# Nanobody mutants against a clostridial DUF1273 protein

The target is a DUF1273 domain-containing protein from Clostridia: MITCTFAGHREVFGSCTQKIENALETLIENEDTLYCYVGGMGEFDGFSAAAVRNLKRKYPNKEIRLTLVLPYMQQKLNEYKEYYETSFDDILIPAELAEIHYKRAIPARNRWLVDNSDYLIAMVWRDFGGAYTTLRYAQKQGKKIILLER

The starting nanobody, numbered sequentially like the target, is: QVQLVESGGGSVQAGGSLRLSCAASGSTSSINTFGWFRQAPGKEREGVAALLTRYGITYYADSVKGRFTVSLDNAKNTVYLQMNSLKPEDTALYYCAAAKVVLIGFSTASRYDYWGQGTQVTVSA

In silico complex, binder last:
């Protein structure tokens, strides 16, 4: 079983879904189970989720799962209920985040994603921002990193 | 560690009611989600109802909505599933489950950390 999360800059132009798919395919060459975690609904998270869904269709005999990890409860879950129920296998809020101040919750959620993953697939071309911070944390924790080029 | 013990299963005629109980013991303050699952012979286990302890939010499968009610008695650390207007298709082994994380809606069984032994519910026509 392999676990994977994603980090990329919010202003990614053009489709990077195929690059993410190619990276995911290398992870499952000799594995039948892949659990993927996404944090938000930013552009890179959206491309990452799409890539995972494409792999689920391409490899129906493998157990490929897509989990949305939220920093706190959000009203849009009720407003877009059908979308969330059909788009993700699981939606969760980590127990560690339930008591954290909302300003600290998103960085803490990003650290949780890394801590609970074997691999980080990253497209990071700036040395600032949330994706860069997540990449640096993954490097500090000795996680396996697949760095995608623009 | 958390232990979960179900009770209240049995046989009932269609249209009848049953109340399932799930007594939780151990480190129960660590639980953020309780869930009820069921498994009929030859079918996959499915989520029936869930309760988020922190928010008081409940979820129900469409097939039981309006007929089943999940509730929590904090004083007894006991979760209930009130099942009304029972149908033969409700016949299954019912499981209580608990998770340390907050699970939105119905997550897969693998997300639940603790499981009861199950209690049989049989609804005859």
């Amino acid at each position: 079983m392999i676990t994977c999360t994603f980090a990329g800059h919010r202003e990614v132009f053009g489709s990077c879904t195929q690059k993410i798919e190619n990276a995911l395919e290398t992870l499952i060459e000799n594995e039948d189970t892949l659990y993927c975690y996404v944090g938000g609904m930013g552009e890179f998270d959206g491309f990452s989720a799409a890539a995972v869904r494409n792999l689920k269709r391409k490899y129906p005999n493998k157990e490929i799962r897509l989990t949305l990890v939220l920093p706190y409860m959000q009203q849009k879950l009720n407003e877009y209920k059908e979308y969330y129920e059909t788009s993700f296998d699981d939606i969760l809020i980590p127990a560690e985040l339930a008591e954290i101040h909302y300003k600290r919750a998103i960085p803490a959620r990003n650290r949780w994603l890394v801590d609970n993953s074997d691999y980080l697939i990253a497209m990071v071309w700036r040395d600032f921002g949330g994706a860069y911070t997540t990449l640096r944390y993954a490097q500090k924790q000795g996680k396996k990193i697949i760095l995608l080029e623009r | 560690q958390v232990q979960l013990v179900e009770s209240g299963g049995g046989s009932v005629q269609a249209g009848g009611s049953l109340r399932l109980s799930c007594a939780a013991s151990g480190s129960t303050s660590s639980i953020n989600t309780f869930g009820w699952f069921r498994q009929a012979p030859g079918k996959e286990r499915e989520g029936v109802a869930a309760l988020l302890t922190r928010y008081g939010i409940t979820y129900y499968a469409d097939s039981v909505k309006g007929r089943f009610t999940v509730s929590l008695d904090n004083a007894k650390n006991t979760v209930y599933l009130q099942m009304n207007s029972l149908k033969p298709e409700d016949t299954a082994l019912y499981y209580c489950a608990a998770a340390k994380v907050v699970l939105i809606g119905f997550s897969t069984a693998s997300r639940y950390d603790y499981w009861g032994q199950g209690t049989q519910v049989t609804v005859s026509a």

All structures and binding effects described here are computed, and none has been measured.

1. We begin with V102I in the nanobody's CDR3. Val102 lies against the target's strand residue Ile93, and their backbones share a hydrogen bond. The substitution is predicted to be beneficial, and the mutant becomes the best design so far. Ile102 keeps the same contacts, so its extra carbon probably fills the space a little more fully while preserving a branched shape suited to strands.

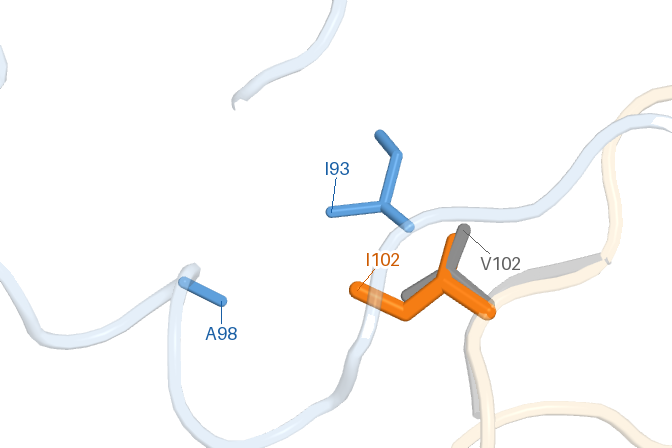
V102I beside the target's Ile93 and Ala98, with the old side chain gray, the new one orange and target residues blue. These views use one predicted model apiece and draw its polar contacts as dashes; some don't hold up in repeat predictions, and the text doesn't count them.

2. Now we combine L52R in CDR2 with T108Q in CDR3. Leu52 grazes the target's Met73, while Thr108 rests on its Arg65 and hydrogen-bonds to it. This mutant is a far poorer predicted binder. No reliable binding arrangement emerges, so we have no new contacts to inspect and cannot say which substitution is responsible.

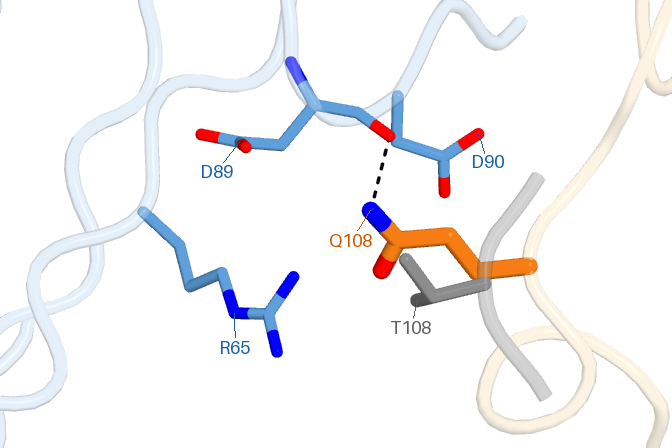
T108Q with the target's Arg65, Asp89 and Asp90.

3. V101M and S107K both sit in CDR3. Val101 only brushes the target's Leu92 and Ile93, and Ser107 is similarly loose against Asp90 and Ile91. The pair is computed to be favorable, and we carry both forward. Met101 packs against Leu92, Lys107 just reaches Glu85, and the binder's Thr108 shifts its packing from Arg65 to Asp90. Better hydrophobic cover or a positive charge near an acidic surface could each help.

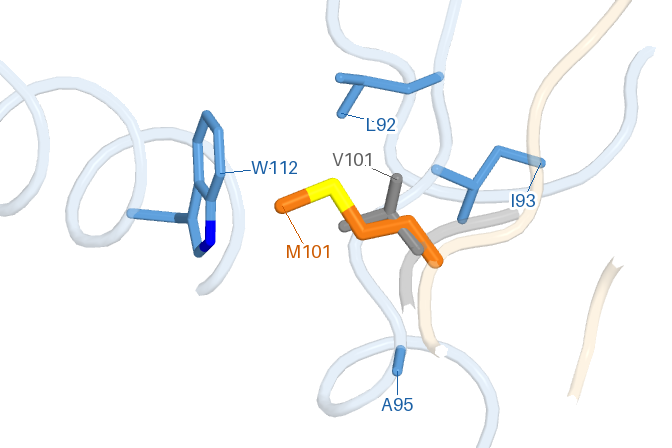
V101M with the target's Leu92, Ile93 and Ala95.

4. Next come Y55T in CDR2 and S110W in CDR3. Tyr55 leans on the target's Met73, and Ser110 hydrogen-bonds to its Arg65. Together they are predicted to be neutral, and neither is kept. Thr55 has no lasting contact, and the binder's Ile57 also leaves Met73, but Trp110 spreads across Arg65, Asp89 and Asp90. A gain on one side may offset a loss on the other.

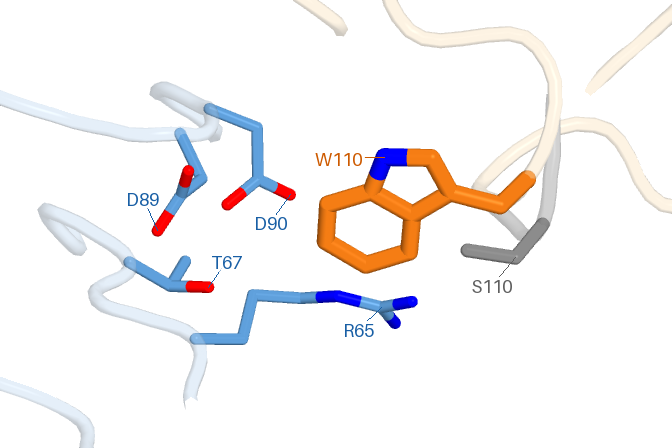
S110W with the target's Arg65, Thr67, Asp89 and Asp90.

5. Consider Y55K with I104M. Tyr55 and CDR3's Ile104 both touch the target's Met73; Ile104 also packs against Leu77 and Ile91 and forms a backbone hydrogen bond with Ile91. The computed effect is strongly unfavorable. The nanobody docks differently: Lys55 still meets Met73, but Met104 lies against the helix residues Leu77, Lys81 and Glu85, hydrogen-bonding to Lys81. Losing its pairing with the strand may be costly, though either substitution could cause the shift.

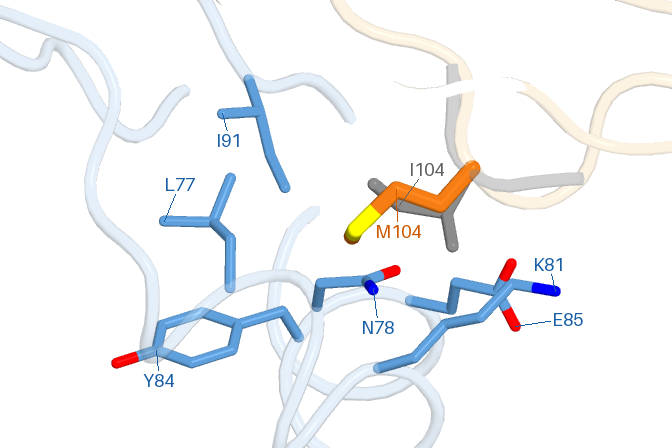
I104M with the target's Leu77, Lys81, Glu85 and Ile91, the old binder laid onto the new pose.

6. T108P and S110R change two polar CDR3 residues. Thr108 rests on the target's Asp90 and hydrogen-bonds to the backbone of Asp89, while Ser110 bonds to Arg65. This combination is predicted to be deleterious. Pro108 stays against Asp90 but cannot donate a hydrogen bond. Arg110 forms a salt bridge with Asp90, yet sits close to the positive Arg65. The lost bonds and the repulsion may outweigh the new bridge.

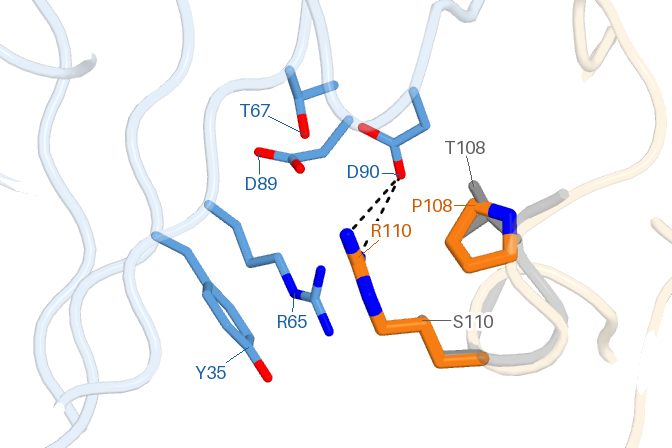
T108P and S110R with the target's Arg65, Asp89 and Asp90.

7. With I104L, we only move a side-chain branch. Ile104 sits among the target's Met73, Leu77 and Ile91, paired with the Ile91 backbone. The result is a poorer predicted binder. Leu104 retains all of this and adds Leu92 and Ile93, and the binder's Gly105 gains a backbone bond to Ile91. The contacts do not explain the decline; perhaps isoleucine better supports an extended backbone.

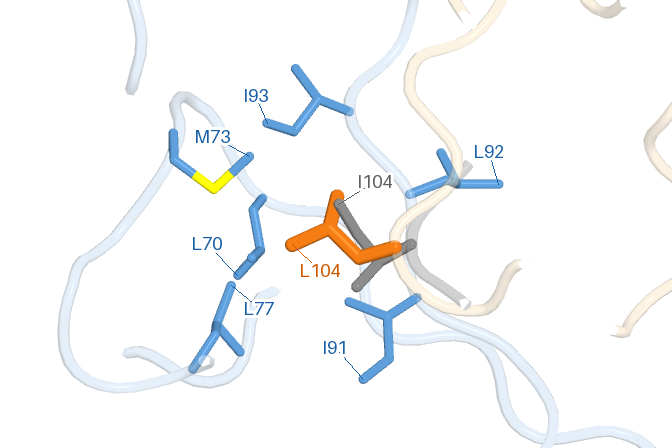
I104L with the target's Met73, Leu77, Ile91, Leu92 and Ile93.

8. In CDR2, we pair Y55K with I57L. Both Tyr55 and Ile57 press against the target's Met73. The mutant is computed to be highly unfavorable. Lys55 makes no persistent contact and Leu57 only skims Met73, although the binder's Thr108 gains a hydrogen bond to Asp90. Uncovering the methionine may contribute, but the neutral fourth mutant lost those contacts too, so the lysine's charge or the leucine's shape may also matter.

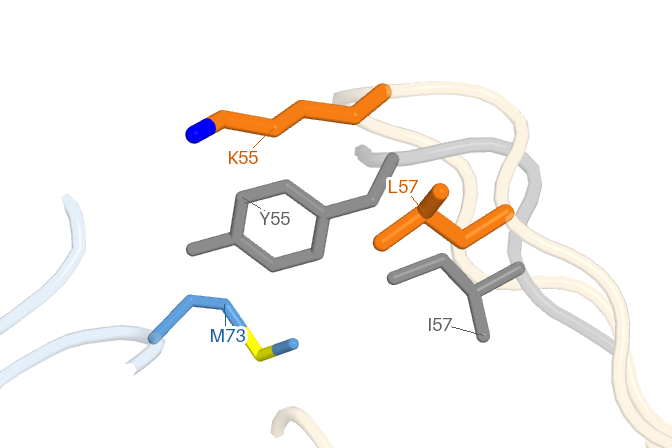
Y55K and I57L with the target's Met73.

9. I102M and T108Y alter separate parts of CDR3. Ile102 packs and pairs with the target's Ile93, while Thr108 engages Asp89 and Asp90. We get a much poorer predicted binder. Met102 keeps the Ile93 contacts. Tyr108 covers Arg65, Asp89 and Asp90 without the former hydrogen bond, and the binder's Ile57 slips off Met73. A bulky ring at 108 or an unbranched chain at 102 could be disturbing the fit.

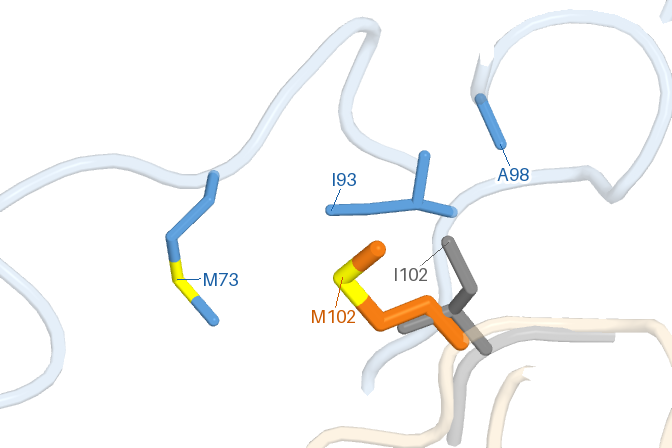
I102M with the target's Met73, Ile93 and Ala98.

10. Here Y59H in CDR2 accompanies the reversion I102V. Tyr59 lightly touches the target's Met73, and Ile102 lies on Ile93. The pair is predicted to be strongly deleterious. His59 makes no stable contact, Val102 keeps the Ile93 interactions, and the binder's Thr108 gains a hydrogen bond to Asp90. Undoing the first mutant's substitution probably accounts for some of the loss, but these contacts hardly explain its size.

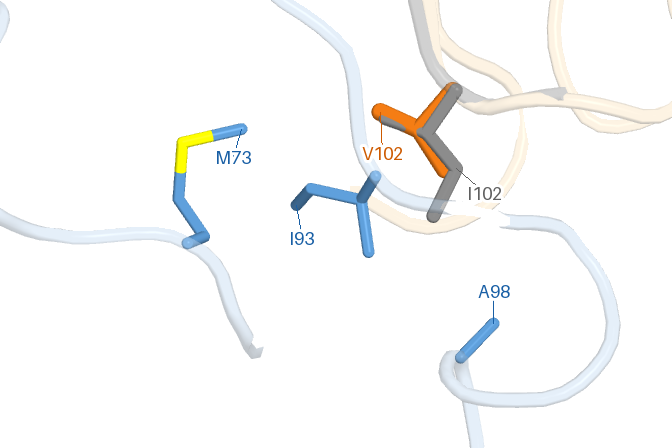
I102V with the target's Met73, Ile93 and Ala98.

11. We turn to M101D and G105L in CDR3. Met101 packs against the target's Leu92, and Gly105 has no consistent partner. This mutant is a better predicted binder and becomes the best design so far. Asp101 rests on Pro94 and hydrogen-bonds to the Ala95 backbone, despite the nearby negative Glu96. Leu105 packs against Glu85, Asp90 and Ile91 and pairs with the Ile91 backbone. The binder's Thr108 gains a bond to Asp90, while Ile57 leaves Met73. Firmer attachment along the strand is a plausible reason, though we cannot divide the credit.

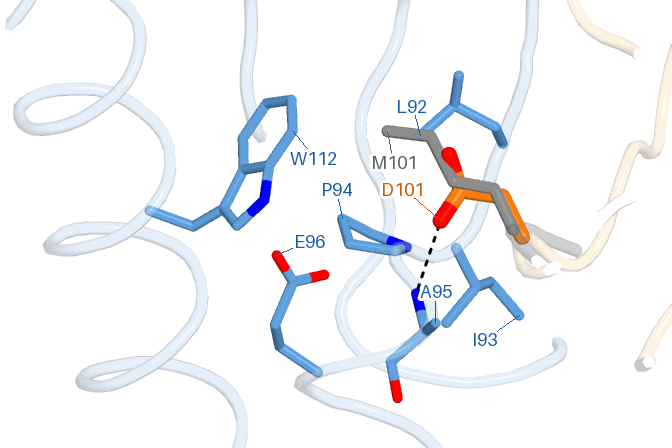
M101D with the target's Leu92, Pro94, Ala95 and Glu96.

12. I102W puts a large ring where Ile102 packs and pairs with the target's Ile93. The substitution is computed to be unfavorable. Trp102 keeps those contacts and reaches Ala98, and the binder's Ile57 returns to Met73, but its Arg54 loses Ala98. The ring may crowd that CDR2 arginine, suggesting that this site has room for isoleucine but suits much larger residues less well.

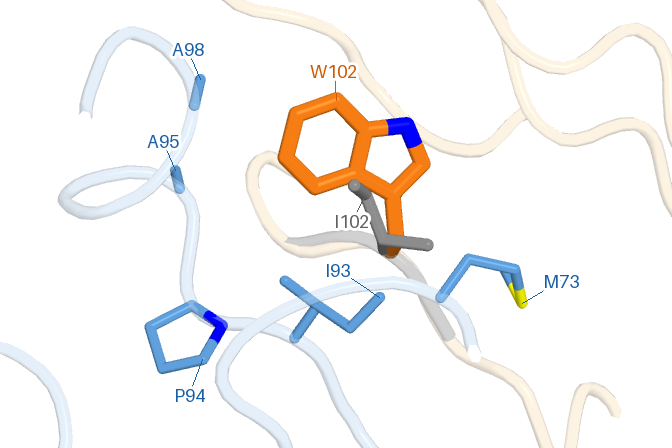
I102W with the target's Ile93, Pro94, Ala95 and Ala98.

13. K100Y replaces a CDR3 lysine that only grazes the target's Ala95. Its predicted effect is neutral, so we retain Lys100. Tyr100 touches Ala95 just as lightly. This position probably lies too far toward the rim for the change in chemistry to matter.

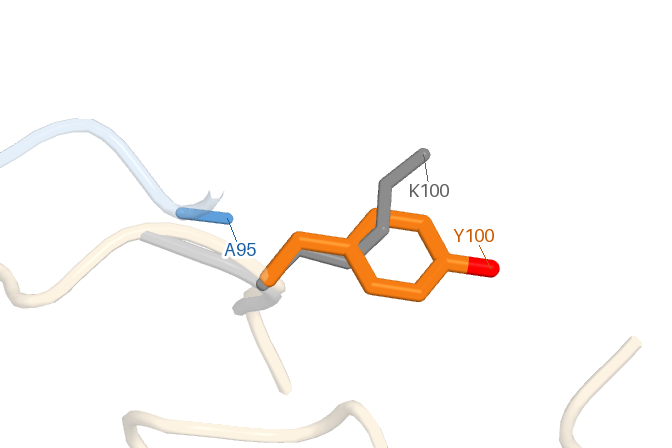
K100Y with the target's Ala95.

14. Now take D101W with I104K. Asp101 contacts the target's Pro94 and Ala95 near Glu96, and Ile104 occupies the patch formed by Met73, Leu77 and Ile91. The combination is predicted to be severely deleterious. No dependable complex is obtained. Burying a lysine among hydrophobic residues would likely be costly, and tryptophan gives up aspartate's hydrogen-bond acceptors, but neither effect is isolated.

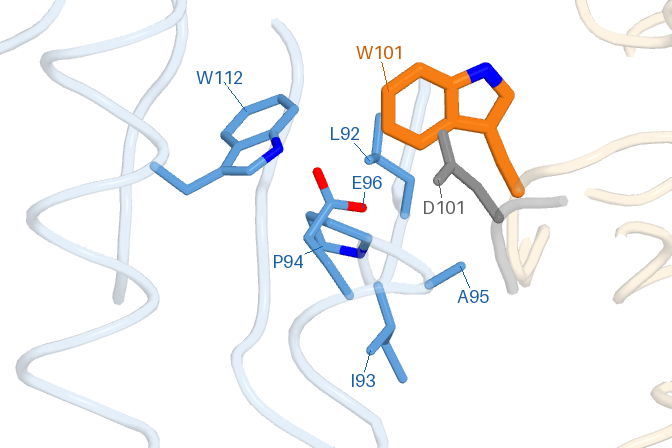
D101W with the target's Leu92, Pro94, Ala95 and Glu96.

15. D101E lengthens the side chain that rests on the target's Pro94 and bonds to the Ala95 backbone, close to Glu96. A poorer predicted binder results. Glu101 makes the same contacts, so they offer no clear explanation. The longer, more flexible chain may pay more to hold the same hydrogen bond.

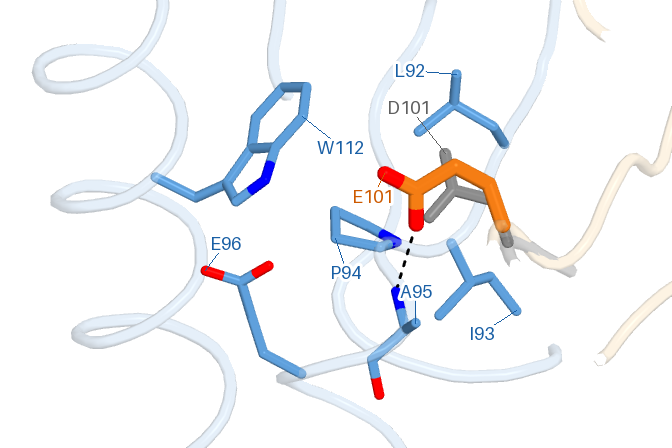
D101E with the target's Pro94, Ala95 and Glu96.

The best design overall is the eleventh mutant, carrying V101D, V102I, G105L and S107K relative to the start. It is a far better predicted binder than the starting nanobody, and its interface is modelled with confidence.

Its sequence is: QVQLVESGGGSVQAGGSLRLSCAASGSTSSINTFGWFRQAPGKEREGVAALLTRYGITYYADSVKGRFTVSLDNAKNTVYLQMNSLKPEDTALYYCAAAKDILILFKTASRYDYWGQGTQVTVSA

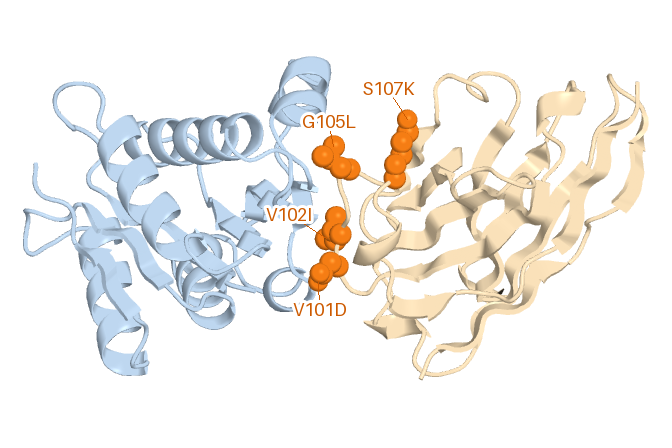
The whole final complex, with the target pale blue, the binder pale orange and side chains that differ from the start as orange spheres.

So what does this target want? The predictions favor a CDR3 that runs along the target's Asp90 to Ile93 strand, with binder positions 102, 104 and 105 making backbone hydrogen bonds. Isoleucine is preferred at 102, against Ile93, and at 104, against Met73, Leu77 and Ile91. Leucine at 105 and a short aspartate at 101 are favored as a pair. Lys107 is retained, though never tested alone.

Around that core, the favored design keeps the small, polar Thr108 on the target's Asp90, and Arg111 bridging to Asp90 while contacting Thr67 and Leu92. From CDR2, Arg54 forms a salt bridge with Glu99 and Tyr55 covers Met73.

The predictions argue against tryptophan at 102, leucine at 104 and glutamate at 101. Lysine at 55 or 104 and replacements for Thr108 appear only in unfavorable pairs, so they call for more tentative caution. Throughout, additional contacts alone do not ensure better predicted binding; side-chain shape along the strand appears to matter more.